# Mutating a minibinder against a probable zinc-binding protein

The target is a bacterial protein annotated as containing a probable zinc-binding domain, and the sequence used here may be a single domain of it. Its binding site is mostly loop, with a few helical residues, and presents aromatic side chains among polar groups. The binder has 63 residues and three helices.

Target sequence: MSNKRKSRFRNYVKHPRYGDKPVYSGLEVAIEDILSSHWSYKRESIFPESAVKADISKQNYSMFPRQYYVDIEKVCTQCGRWFLFYAQEQKYWYEELQFYIDADCIKCIECRKSDQAVKAMILRYEVLVKKADKNEEEKNELKNIALELFKQGYIKNVNKIGGHC

Starting binder sequence: SPEEAFERDVAYYVGMARGILENKGKEEVRRFLRFAKAYKGEGVRRRLRDRVVRIVERILAAA

Two stretches of the target form most of the site, L35 to K42 and I56 to Q67, with Y100 and D102 alongside. Each trial mutates the best binder so far, called the reference. All structures and binding outcomes are computed, and only experiment could confirm them.

## Trial 1: R31K

Binder R31, on helix 2, hydrogen-bonds to the backbone of target W39 and Y41 but lies near the like charge of target K42. Set against the starting design, the R31K variant is predicted to bind better and becomes the reference.

The binder shifts, leaving K31 without a lasting contact. Binder F32, A38 and Y39 reach target M63, Q67 and I56, respectively, while Y12 and Y13 give up interactions around target Y100 and D102. The gain may reflect this repositioning or reduced repulsion from K42.

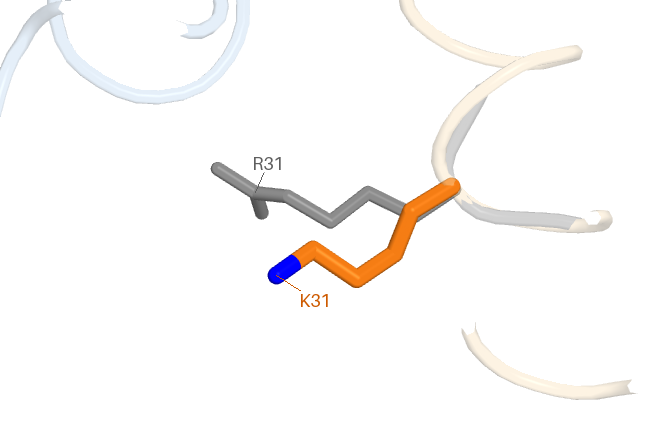
R31K is shown with the old binder laid onto the new pose, the old side chain gray and the new one orange; target residues, blue in close-ups, are too distant to appear here. Dashes in these pictures mark polar contacts in a single prediction; the description keeps to bonds found in a majority of the models.

## Trial 2: M16L and F35N

In the reference, M16 on helix 1 has no stable partner, while F35 on helix 2 rests against target S36, H38, W39 and F64. Together, M16L and F35N are a predicted improvement, and both are kept.

The binder moves again. L16 and I20 meet target W39, and N35 hydrogen-bonds to the backbone of target S37 and W39 while still touching H38 and F64. A small amide plausibly suits this exposed backbone, although the trial does not separate the two mutations.

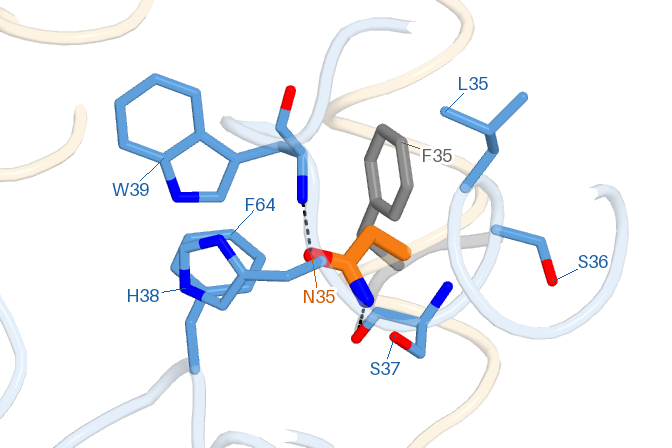
F35N is shown with target L35, S36, S37, H38, W39 and F64.

## Trial 3: R8L and N35L

R8 on helix 1 makes no regular contact, whereas N35 bonds to the target backbone at S37 and W39. With R8L and N35L applied, predicted binding goes down, and the reference stands.

L8 remains free. L35 lies against target S37, H38, W39 and F64, but its side chain cannot hydrogen-bond, and binder I20 and K31 also lose contacts. Removal of the amide is the likelier cause.

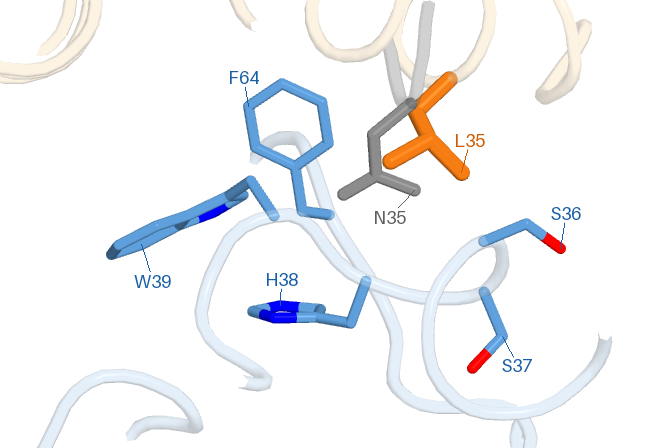
N35L is shown with target S36, S37, H38, W39 and F64.

## Trial 4: K31Y

In the current pose, binder K31 hydrogen-bonds to the backbone of target L35 and Y41 and leans on W39. The K31Y variant is predicted to be far inferior to the reference and is discarded.

Y31 keeps those contacts, but binder N35 loses its bonds to the target backbone and I20 leaves target W39. The bulky ring probably fits only at the expense of its neighbours.

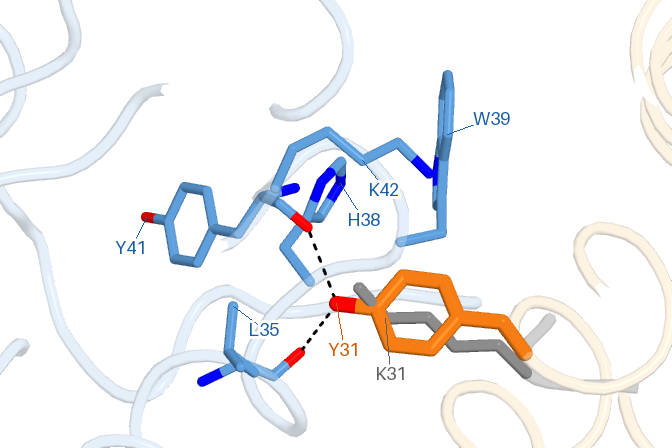
K31Y is shown with target L35, H38, W39, Y41 and K42.

## Trial 5: R45L

R45 on helix 3 lies against target Y61 and hydrogen-bonds to both its backbone and side chain. R45L amounts to a large predicted setback and is not kept.

The variant cannot be placed reliably on the target. Leucine lacks arginine's reach and hydrogen-bond donors, which suggests that these help anchor helix 3.

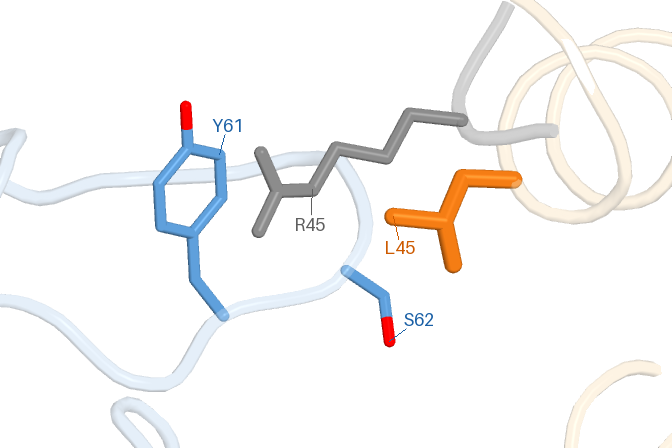
R45L is shown with target Y61 and S62.

## Trial 6: E3R

E3, near the start of helix 1, has no persistent contact with the target. When E3R reverses its charge, predicted binding stays about flat, and the reference is retained.

R3 finds no partner either, so charge at this position appears to matter little.

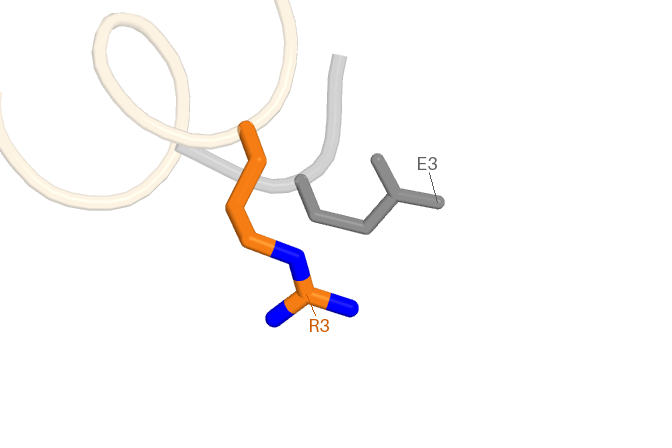
E3R is shown with no target residue near enough to draw.

## Trial 7: R45Q

R45Q replaces the arginine that bonds to target Y61 with a shorter, neutral amide. Compared with the reference, the variant has weaker predicted binding and is set aside.

Q45 still touches Y61, and binder R49 gains contact with target M63, but the hydrogen bonds from position 45 disappear. Polarity alone seems insufficient without arginine's length and guanidinium group.

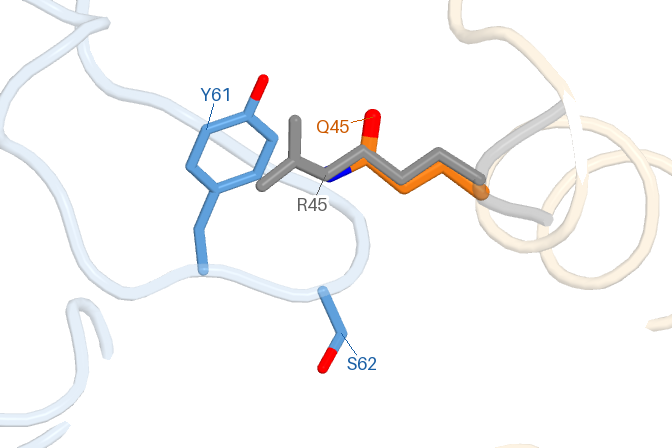
R45Q is shown with target Y61 and S62.

## Trial 8: N35F

N35F restores the starting phenylalanine in place of the asparagine that bonds to the backbone of target S37 and W39. The computed result is a large setback, and N35 stays.

No dependable pose emerges. Because L16 is still present, the comparison isolates the value of N35 in this background. Together with trial 3, it suggests that hydrogen bonding matters more here than hydrophobic bulk.

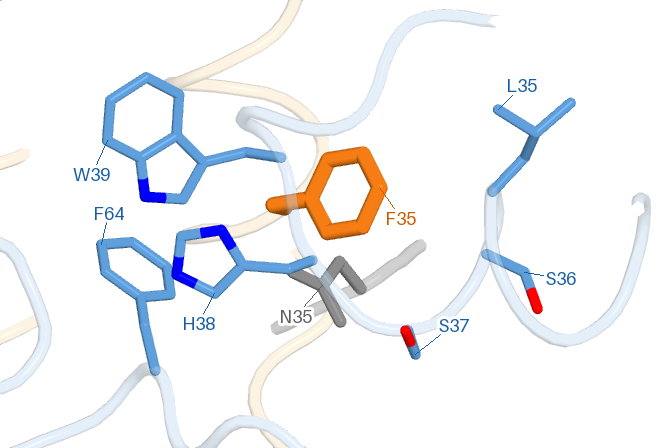
N35F is shown with target L35, S36, S37, H38, W39 and F64.

## Trial 9: R8L

Binder R8, which has no regular target partner, is now mutated alone. With R8L applied, predicted binding is essentially level, and the mutation is not adopted.

L8 only grazes target N159. This neutrality points to N35L as the source of the loss in trial 3.

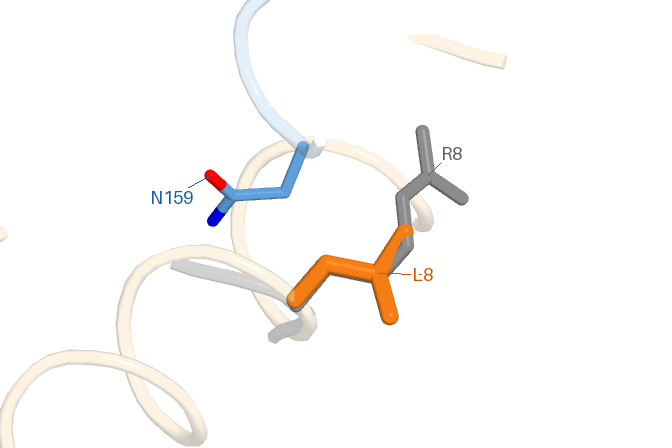
R8L is shown with target N159.

## Trial 10: L16F and Y39W

Binder L16 touches target W39, while binder Y39, in the loop after helix 2, hydrogen-bonds to target Y61 and rests on Y61 and P65. The variant carrying L16F and Y39W is predicted to bind far worse than the reference and is dropped.

Its position on the target is uncertain. Both side chains grow, so crowding is plausible, but neither mutation can be singled out.

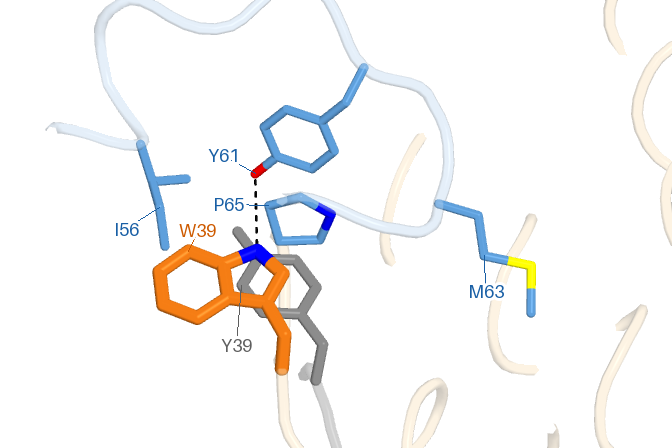
Y39W is shown with target I56, Y61, M63 and P65.

## Trial 11: D9H, Y13M and K31F

On helix 1, D9 forms a salt bridge with target K160, and Y13 contacts target M63 and F64 and hydrogen-bonds to Y100. Binder K31 bonds to the backbone of target L35 and Y41. In combination, D9H, Y13M and K31F are a large predicted setback, and none is retained.

Modelling yields no trustworthy arrangement. Each mutation removes a group engaged in polar bonding, so any or all may contribute.

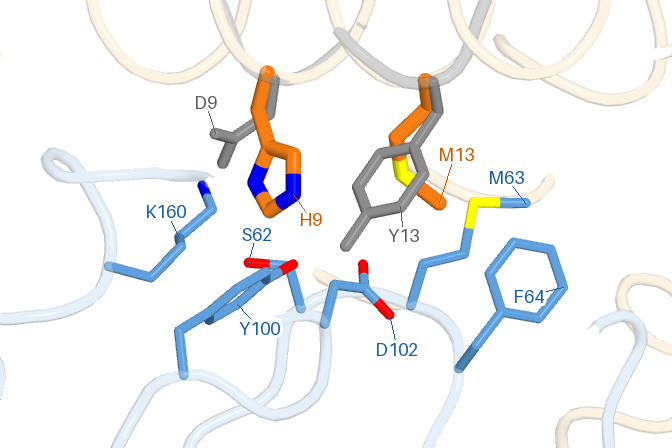
Y13M and D9H are shown with the variant laid onto the earlier design's pose, beside target S62, M63, F64, Y100, D102 and K160.

## Trial 12: L16E, I20V and R45K

Binder L16 and I20 both sit against target W39, and R45 bonds to target Y61. Applying L16E, I20V and R45K sends predicted binding sharply down, leaving the reference unchanged.

There is no reliable pose to inspect. Glutamate would place a charge against the tryptophan, valine shortens a hydrophobic side chain, and lysine offers fewer hydrogen-bond donors than arginine. Their separate costs are unresolved.

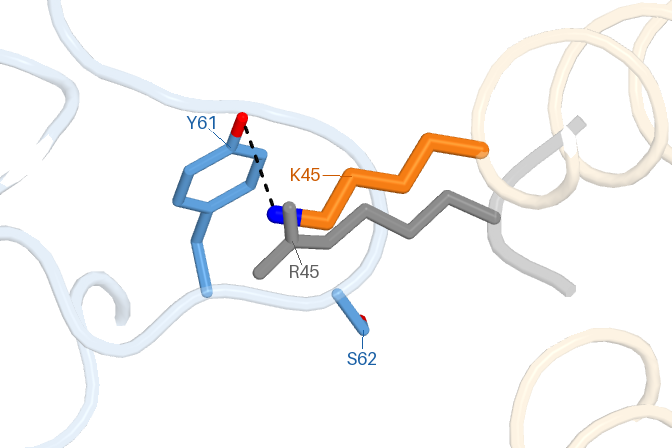
R45K is shown with target Y61 and S62.

## Trial 13: P2D, E28Q and G41R

Binder P2 on helix 1, E28 on helix 2 and G41 in the following loop all lack stable target contacts. The variant with P2D, E28Q and G41R is predicted to be superior and becomes the reference.

R41 hydrogen-bonds to the backbone of target M63, and binder Y39 gains a bond to the backbone of target S37. D2 and Q28 remain unengaged. The reach of R41 is a plausible explanation, although its contribution is not isolated.

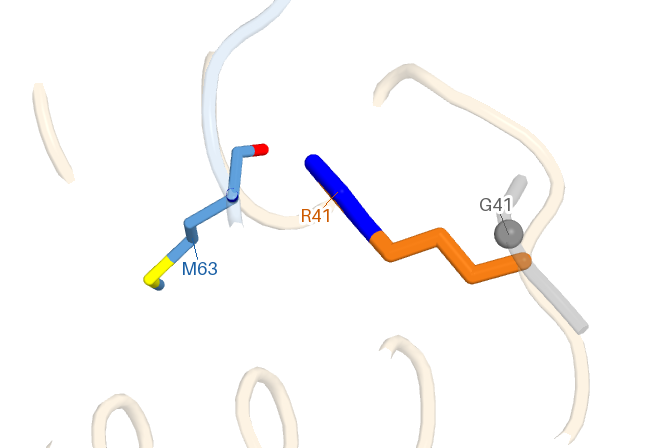
G41R is shown with target M63.

## Trial 14: K24R

K24 on helix 1 sits close to target K42, another positive residue. K24R is a predicted improvement and is carried forward.

R24 now lies against K42 despite the shared charge. Binder K31 adds contact with target S36 and a bond to the H38 backbone. Binder N35 switches its backbone bond from target S37 to S36, and binder Y39 loses its bond to S37. Added packing and the rearranged bonds may account for the gain.

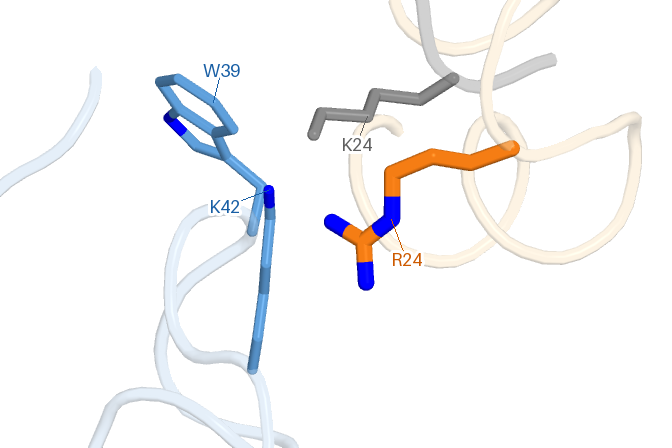
K24R is shown with target W39 and K42.

## Trial 15: K31S and R41Y

Binder K31 now bonds to the backbone of target L35, H38 and Y41, and binder R41 to that of target M63. With K31S and R41Y applied, predicted binding falls, and both are rejected.

S31 has no lasting contact, and binder I20 separates from target W39. The new tyrosine bonds to the backbone of target F64 and touches P65. Serine is probably too short to replace lysine, though R41Y may share the cost.

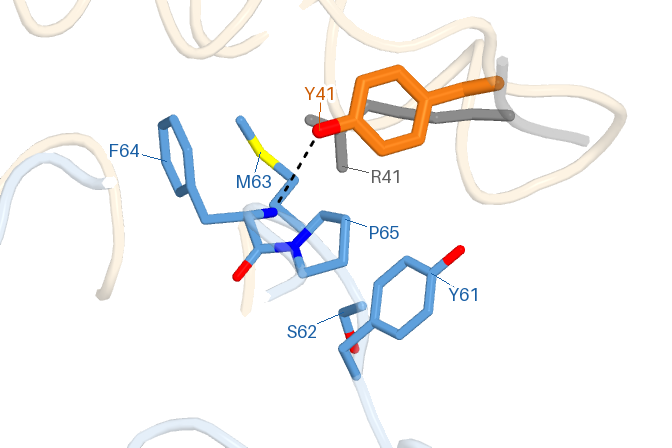
R41Y is shown with target Y61, S62, M63, F64 and P65.

## Trial 16: K31R and R45L

Besides its backbone bonds, binder K31 contacts target S36 and W39, while R45 rests on target Y61 and bonds to its backbone. Against the reference, the variant with K31R and R45L has far weaker predicted binding and is discarded.

R31 bonds to the backbone of target L35, W39 and Y41. L45 touches target S62 instead of Y61, and binder L48 loses S62. R45L was damaging alone in trial 5 and could explain the loss, leaving the effect of K31R uncertain.

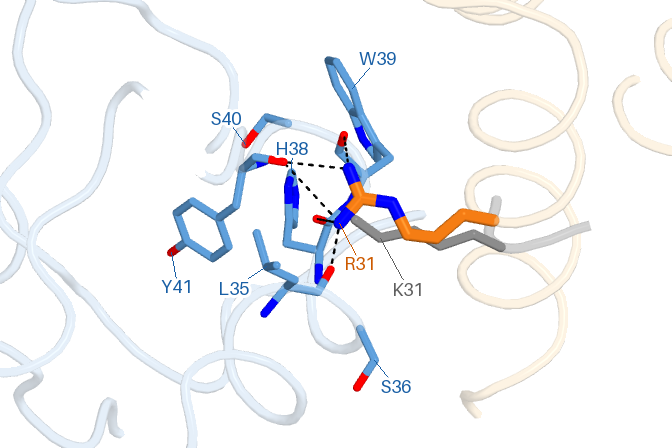
K31R is shown with target L35, S36, H38, W39, S40 and Y41.

## Final design and interface preferences

The best design comes from trial 14 and is predicted to bind far better than the start, with a confidently modelled interface. It carries P2D, M16L, K24R, E28Q, R31K, F35N and G41R.

Final binder sequence: SDEEAFERDVAYYVGLARGILENRGKEQVRKFLRNAKAYKREGVRRRLRDRVVRIVERILAAA

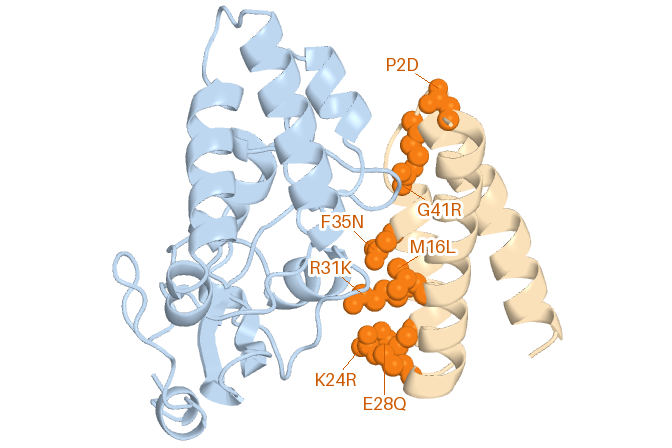
The whole final complex is shown with the target pale blue, the binder pale orange and the side chains that differ from the start as orange spheres.

The predictions favor a hydrophobic centre surrounded by hydrogen bonds to the target backbone. Binder L16, I20 and F32 cover target W39, while Y13, F32, A36, L48 and V52 together cover target M63 and F64. Binder Y13 also bonds to target Y100 and D102, and Y39 rests on target I56 and P65.

Around this centre, the favored side chains are lysine at binder position 31 and asparagine at 35, both bonding to the target backbone between L35 and Y41, and arginine at 45 for target Y61. Arginine is also preferred over lysine at 24 and, less certainly, is useful at 41. Positions 3 and 8 tolerate the mutations tried.

The predictions argue against aromatic residues at binder position 31, hydrophobic residues at 35, and leucine or glutamine at 45. Combined mutations also suggest caution about shortening residue 31, enlarging 16 and 39, or placing an acidic side chain against target W39.